Side-chain changes in a minibinder against Brassica splicing factor YJU2

A tyrosine on a strand of the target, Brassica splicing factor YJU2, offered a binder two things at once: an aromatic ring to lean on and a hydroxyl for hydrogen bonds. The site also included a lysine, several hydrophobic side chains and stretches of exposed backbone. Variants of an 88-residue minibinder were ranked against this surface. Nothing was measured experimentally; all structures and binding effects were computational predictions.

Target sequence, possibly one domain of the protein: MAELRFMLPVPARCNKCGNYMSEGTKFNSRVEQVTEETYLGIKIYRFYFKCTNCSAQLTIKTDPTNCGYLLFA

Starting binder sequence: SLRQLLKERAKRLEKYKKYYSDDDWNFLKKQLIENAAQLSKHAGKPISFKDFEALFRILAKMLQGDDMSKKDRKDMKRLMRKYGGAAQ

Predicted complex (target, then binder):
Amino acid sequence: MAELRFMLPVPARCNKCGNYMSEGTKFNSRVEQVTEETYLGIKIYRFYFKCTNCSAQLTIKTDPTNCGYLLFA
Amino acid sequence: SLRQLLKERAKRLEKYKKYYSDDDWNFLKKQLIENAAQLSKHAGKPISFKDFEALFRILAKMLQGDDMSKKDRKDMKRLMRKYGGAAQ
């Protein structure tokens, strides 16, 4: 598991406190490879970051199918 | 020897190392080689250098949360068609 400077690619709202985090907000994110999931040989990665207000954990997963990202709270 | 081929191809991309910290470059290079190896094994044929370079550009952006261009999306679809079979 590695740590990367990761830029929020889509807006996010914290489900715990309602805080709004704009696209482009930078985080020091913990990154892990999702070992059980690949899309046709392309690895899927999960990034963990914390709400800037309440420190609740949020998660973004890469989405190779759509060449983008999926946000999870 | 697939791994050796991919390591040699990664050496041809060393000109981009200067845009990354040593740790970020090593992580990106490792991910590139591992993803390229999986694509090659899935397809039953080694990834071409052109496709390896396209994969590099896509992975570099994806691992940094960067925006994907229209060309990147087109390249990803092409890679999936060529090495992955059906894409959704």

In the starting model, that tyrosine, target Tyr45, met binder Gln31 and Asn35 from helix 2 and Leu63 from helix 3. Helix 4 and the loop before it supplied further contacts. Every mutation was made in the binder, and each mutant was built from and compared with the current lead, initially the starting design.

Mutant 1. The predicted effect of Gln31 to Glu on binding was neutral, and the current lead stayed. The similarly shaped glutamate preserved the hydrogen bond and packing with target Tyr45 and added a salt bridge to target Lys43. Losses elsewhere, between binder Leu39 and target Gly41 and between binder Arg73 and the backbone of target Cys67, may have offset that addition.

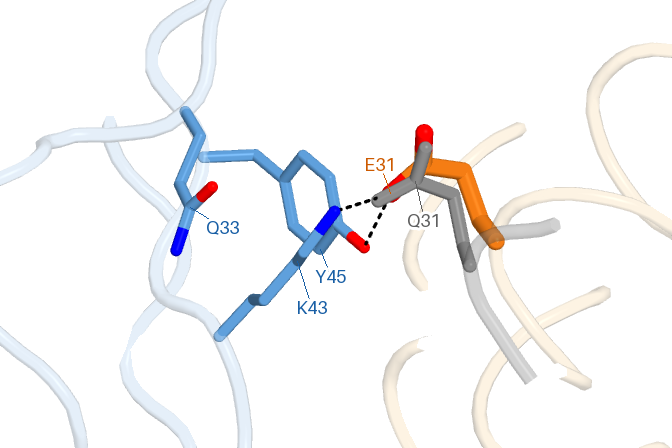
Gln31 to Glu, with the old side chain gray, the new one orange, and target Gln33, Lys43 and Tyr45 blue. Dashes in these pictures mark polar contacts in a single prediction; the discussion ignores those that don't recur across predictions.

Mutant 2. Gly65 to Ser with Met68 to Arg weakened predicted binding, and the pair was dropped. In the binder's loop, Gly65 had grazed target Phe6, Met7, Pro9 and Tyr69, while Met68 had rested on target Cys67. The mutant could not be placed reliably, so crowding by serine and a poorly accommodated arginine charge remained only possibilities.

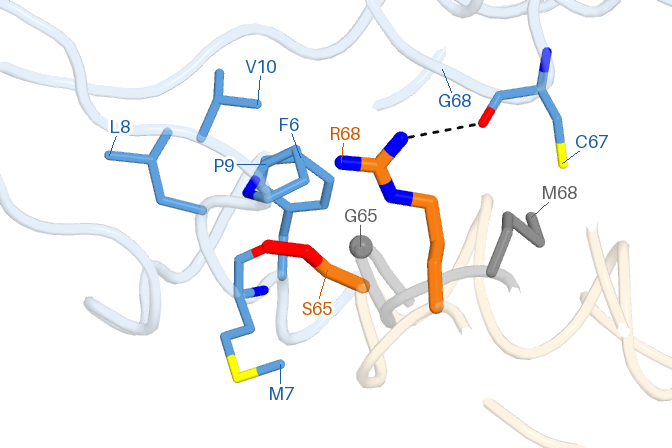
Gly65 to Ser and Met68 to Arg, with target Phe6, Met7, Pro9 and Cys67.

Mutant 3. For this binder, Lys61 to Val with Arg73 to Asp was predicted to hinder binding. Lys61 in helix 3 had bonded to target Tyr69 through its backbone, and Arg73 in helix 4 had reached the backbone of target Asn66 and Cys67. Aspartate cannot replace arginine as a hydrogen-bond donor, but no dependable model emerged, and neither mutation was tested alone.

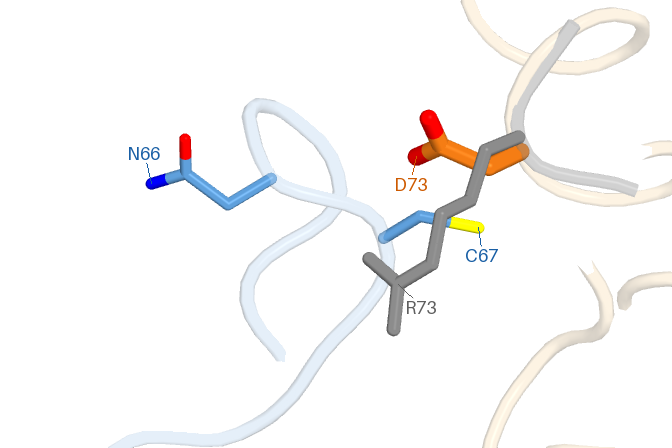
Arg73 to Asp, laid onto the earlier design's pose, with target Asn66 and Cys67.

Mutant 4. Gln31 to Phe with Leu63 to Ile was flagged for a possible large loss of predicted affinity. Both original residues had touched target Tyr45, and the leucine had also met target Phe47. The mutant's placement was uncertain; losing the glutamine's hydrogen bond, shifting the leucine's branch point, or both could have spoiled the fit.

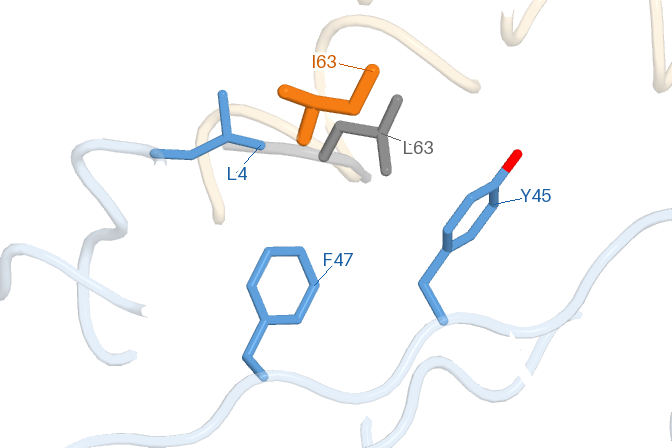
Leu63 to Ile, laid onto the earlier design's pose, with target Leu4, Tyr45 and Phe47.

Mutant 5. Glu34 to Trp, within the binding region of helix 2, was predicted to disfavor binding. The glutamate had formed a salt bridge with target Lys43, which a bulky, uncharged indole cannot reproduce. That loss was a plausible cause, although no reliable complex was obtained.

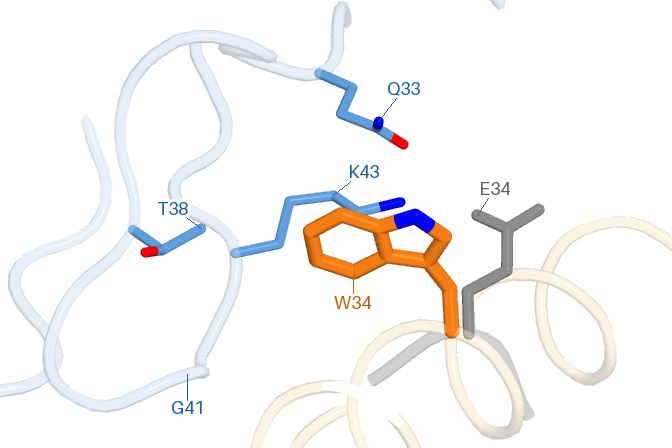
Glu34 to Trp, with target Gln33, Thr38, Gly41 and Lys43.

Mutant 6. The computed effect of Leu39 to Lys on binding was negative. This helix 2 leucine had covered Gly41 and Ile42 in a target loop. A charged side chain probably suited that nonpolar patch poorly, though the modelling did not settle on an arrangement.

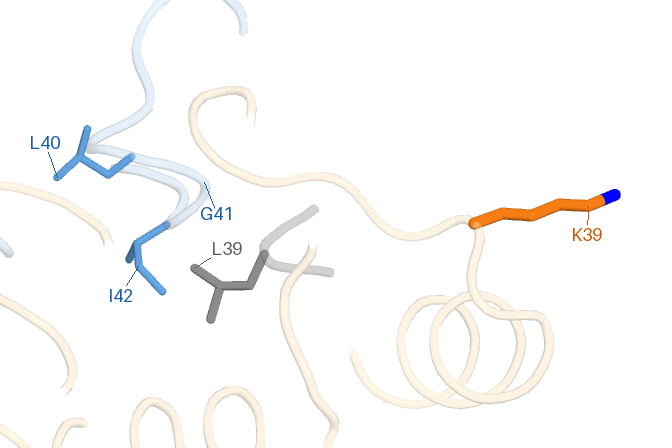
Leu39 to Lys, laid onto the earlier design's pose, with target Leu40, Gly41 and Ile42.

Mutant 7. Asp23 to Asn improved predicted binding, and this mutant became the current lead. The aspartate, early in helix 2, had lacked a lasting partner, whereas asparagine hydrogen-bonded to the backbone of target Glu3. An amide can donate such a bond and brings no negative charge near the glutamate, either of which may have helped. Binder Met76 also gained contact with target Cys67.

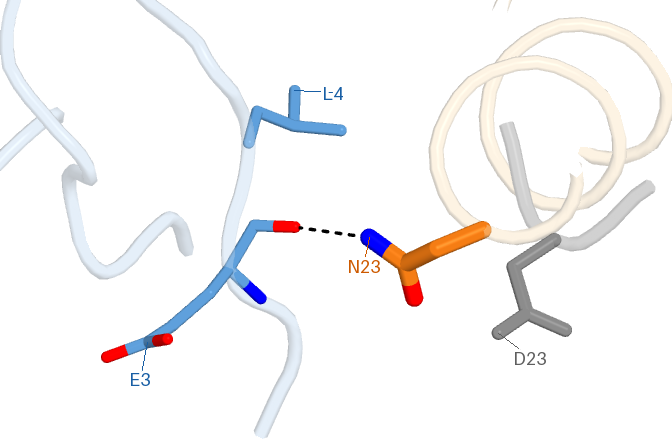
Asp23 to Asn, with target Glu3 and Leu4.

Mutant 8. For this binder, Phe27 to Arg with Glu34 to Trp was expected to hinder binding severely. Phe27 in helix 2 had lain across target Ala2, Leu4 and Val31, a hydrophobic patch ill suited to arginine. The pair removed both that ring and the acidic partner of target Lys43, and yielded no trustworthy structure to show each mutation's share.

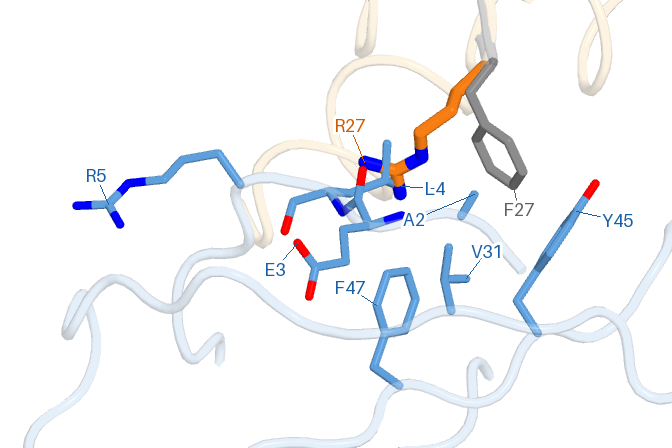
Phe27 to Arg, laid onto the earlier design's pose, with target Ala2, Leu4 and Val31.

Mutant 9. His42 to Arg was flagged for a possible gain in predicted affinity and was carried forward. The histidine in helix 2 had made no consistent contact, but arginine lay against target Leu40 and Gly41. Its greater reach probably extended the interface along this loop.

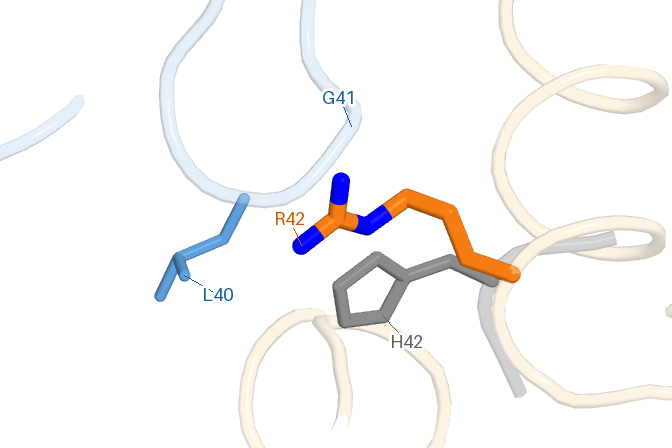
His42 to Arg, with target Leu40 and Gly41.

Mutant 10. Asn23 to Tyr with Met76 to Phe, both within the binding region, disfavored binding in the prediction. Tyrosine exchanged the hydrogen bond to the backbone of target Glu3 for packing on target Ala2 and Glu3. In helix 4, phenylalanine kept methionine's contact with target Cys67 and added target Tyr39, Ile42 and Pro64. The broader packing may not have repaid the lost bond, and neither mutation was kept.

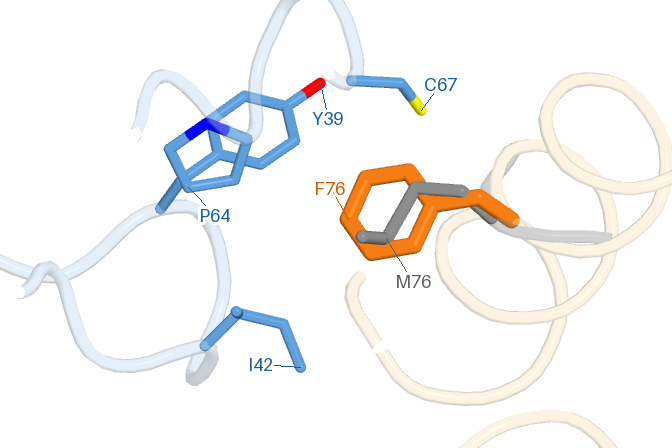
Met76 to Phe, with target Tyr39, Ile42, Pro64 and Cys67.

Mutant 11. The predicted effect of Asp66 to Ile with Asp67 to Ala was positive, and both loop mutations entered the current lead. Alanine made no steady contact but removed a negative charge near target Glu23. Isoleucine kept the backbone hydrogen bond to target Tyr69 while losing contact with target Met7, and binder Met62 lost its own bond to that tyrosine. Relief of repulsion was a reasonable explanation, though it was not isolated.

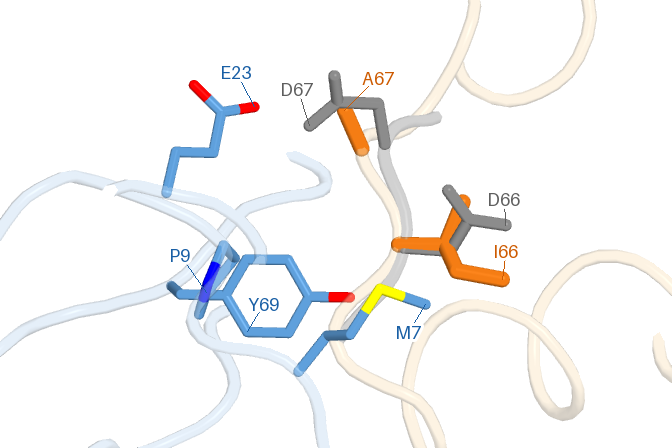
Asp66 to Ile and Asp67 to Ala, with target Met7, Pro9, Glu23 and Tyr69.

Mutant 12. Met68 to Phe had essentially no effect on predicted binding and was not retained. Methionine in the loop had touched target Cys67, and the ring spread onto target Gly68 and Tyr69 as well. The contacts did not explain why this brought no benefit.

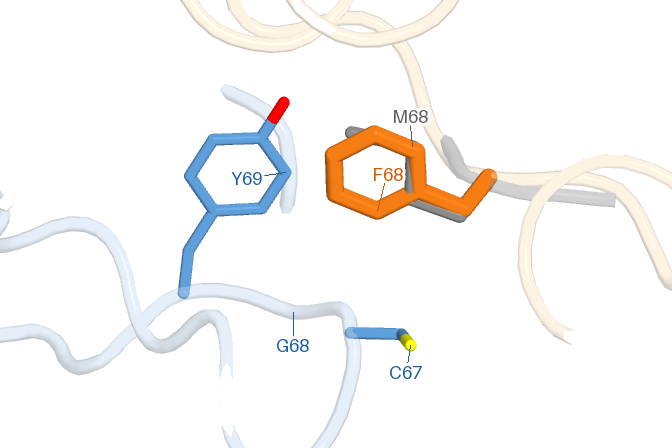
Met68 to Phe, with target Cys67, Gly68 and Tyr69.

Mutant 13. For this binder, Leu39 to Ser hindered modelled binding. Serine only brushed target Gly41 and no longer reached target Ile42, while binder Gln38 lost a hydrogen bond to the glycine's backbone. Together with the lysine result, this suggested that binder position 39 needed hydrophobic bulk.

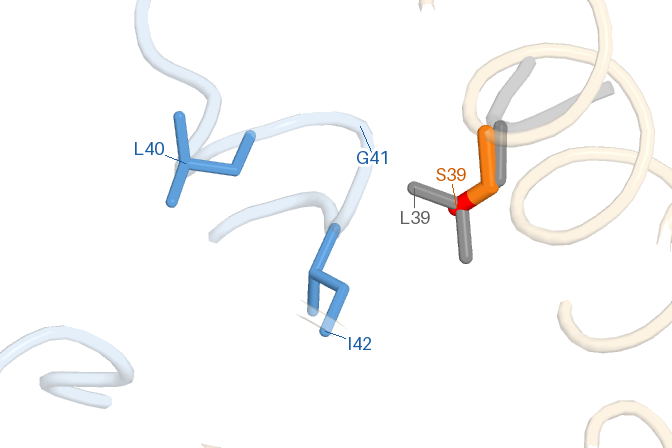
Leu39 to Ser, with target Leu40, Gly41 and Ile42.

Mutant 14. Gln31 to Ile drew a flag for a possible large drop in computed affinity. Isoleucine still touched target Tyr45 but could not hydrogen-bond to it. Binder Leu63 shifted from that tyrosine to target Leu4, and target Lys43 exchanged its salt bridge with binder Glu34 for a hydrogen bond with binder Gln38. The glutamine thus appeared to support a wider network.

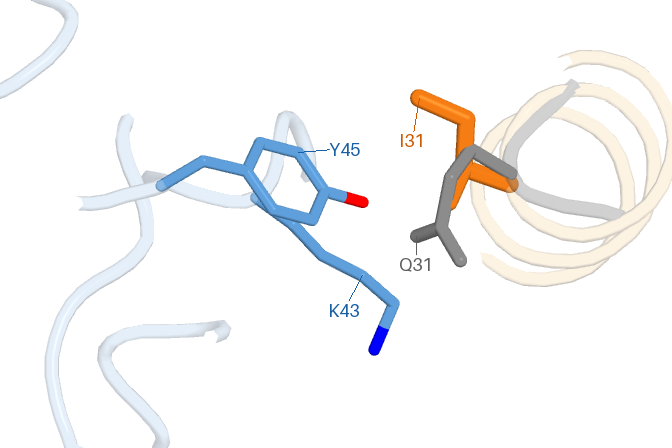
Gln31 to Ile, with target Lys43 and Tyr45.

Mutant 15. Within the binding region, Gln31 to Ser with Met62 to Leu was predicted to disfavor binding. Serine kept the hydrogen bond to target Tyr45 but lost the packing, which binder Phe27 took up, and target Lys43 again switched from binder Glu34 to Gln38. In helix 3, leucine retained contact with target Thr62 and added packing and a backbone hydrogen bond with target Tyr69. Those additions may have been outweighed by the disturbed network.

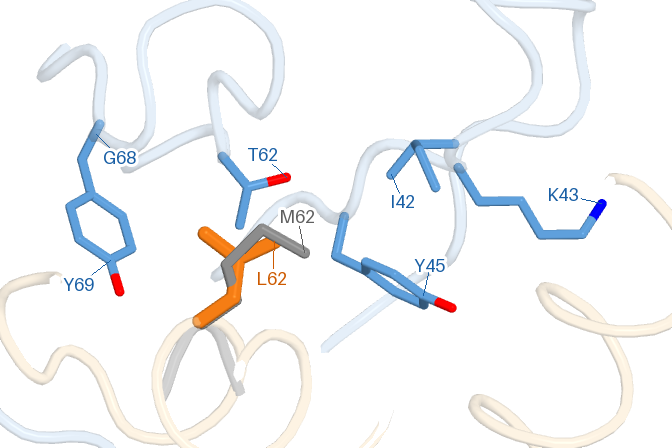
Met62 to Leu, with target Tyr45, Thr62 and Tyr69.

Mutant 16. The computed effect of Gln38 to Glu with Ala67 to Lys was positive, making this mutant the current lead. Glutamate in helix 2 stayed against target Gly41 but gave up the hydrogen bond to its backbone. Lysine formed a salt bridge with target Glu23, where alanine had offered nothing. This progression from repulsion to attraction fitted mutant 11, although a second mutation accompanied each step.

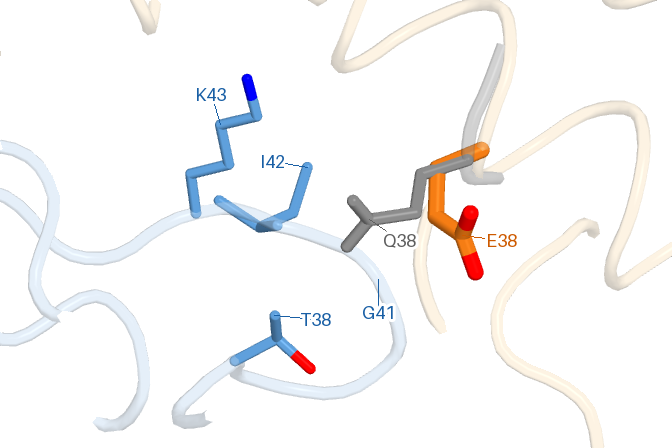
Gln38 to Glu, with target Thr38, Gly41, Ile42 and Lys43.

Mutant 17. Glu38 to Leu weakened predicted binding. Leucine touched target Lys43 as well as Gly41, while binder Asp24 lost a hydrogen bond to the backbone of target Arg5. An acid may have been preferable near the lysine even without a direct salt bridge.

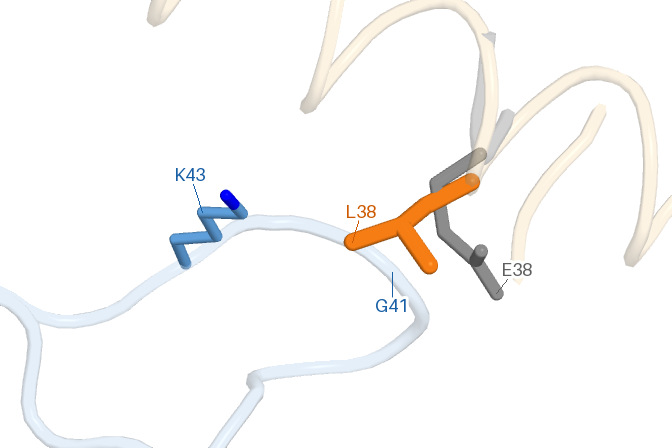
Glu38 to Leu, with target Gly41 and Lys43.

Mutant 18. For this binder, Gln31 to Ser with Gly65 to Pro was predicted to hinder binding greatly. Serine kept both kinds of contact with target Tyr45, and proline pressed on target Phe6, Pro9 and Tyr69, which glycine had only skimmed. Despite extra packing elsewhere, binder Glu34 lost its salt bridge, and binder Asp24 and Arg42 lost hydrogen bonds to the backbone of target Arg5 and Leu40. Proline may have strained the loop, compounding any cost of the serine.

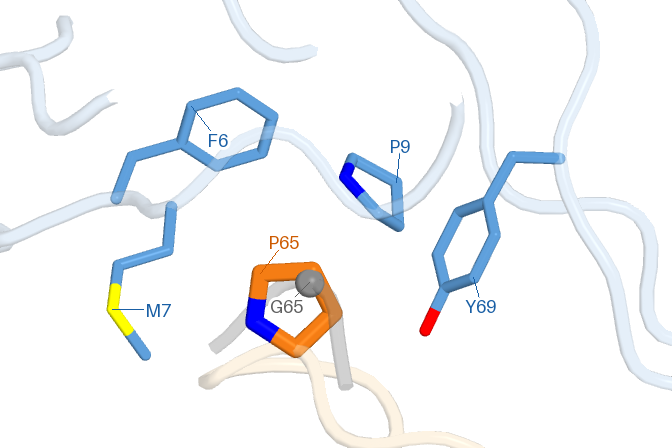
Gly65 to Pro, with target Phe6, Met7, Pro9 and Tyr69.

The best design overall was mutant 16, which ranked far above the start in predicted binding and had a confidently modelled interface. Its net mutations were Asp23 to Asn, Gln38 to Glu, His42 to Arg, Asp66 to Ile and Asp67 to Lys.

Final binder sequence: SLRQLLKERAKRLEKYKKYYSDNDWNFLKKQLIENAAELSKRAGKPISFKDFEALFRILAKMLQGIKMSKKDRKDMKRLMRKYGGAAQ

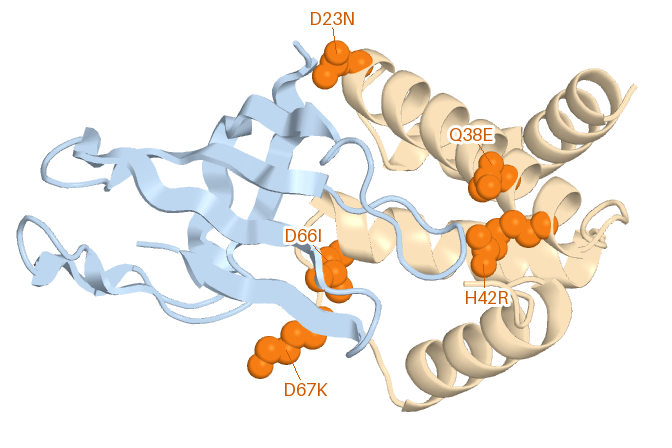
The whole final complex, with the target pale blue, the binder pale orange and side chains that differ from the start as orange spheres.

The predictions favored a polar center on the binder: glutamine or glutamate at position 31 against target Tyr45, beside the untested Asn35, and acids at 34 and 38 near target Lys43. Hydrophobic binder residues flanked it, with Phe27 on target Ala2, Leu4 and Val31, Leu39 on target Gly41 and Ile42, and Leu63 on the tyrosine. Farther out, they favored an amide at binder position 23, arginine's reach at 42 and, on evidence from paired mutations, a positive charge at 67 facing target Glu23.

The predictions argued against charged or small polar residues on the hydrophobic patches, short or nonpolar replacements at binder position 31 and, less certainly, replacing binder Gly65 or Arg73. Extra packing was generally a poor trade when established hydrogen bonds and salt bridges were lost with it.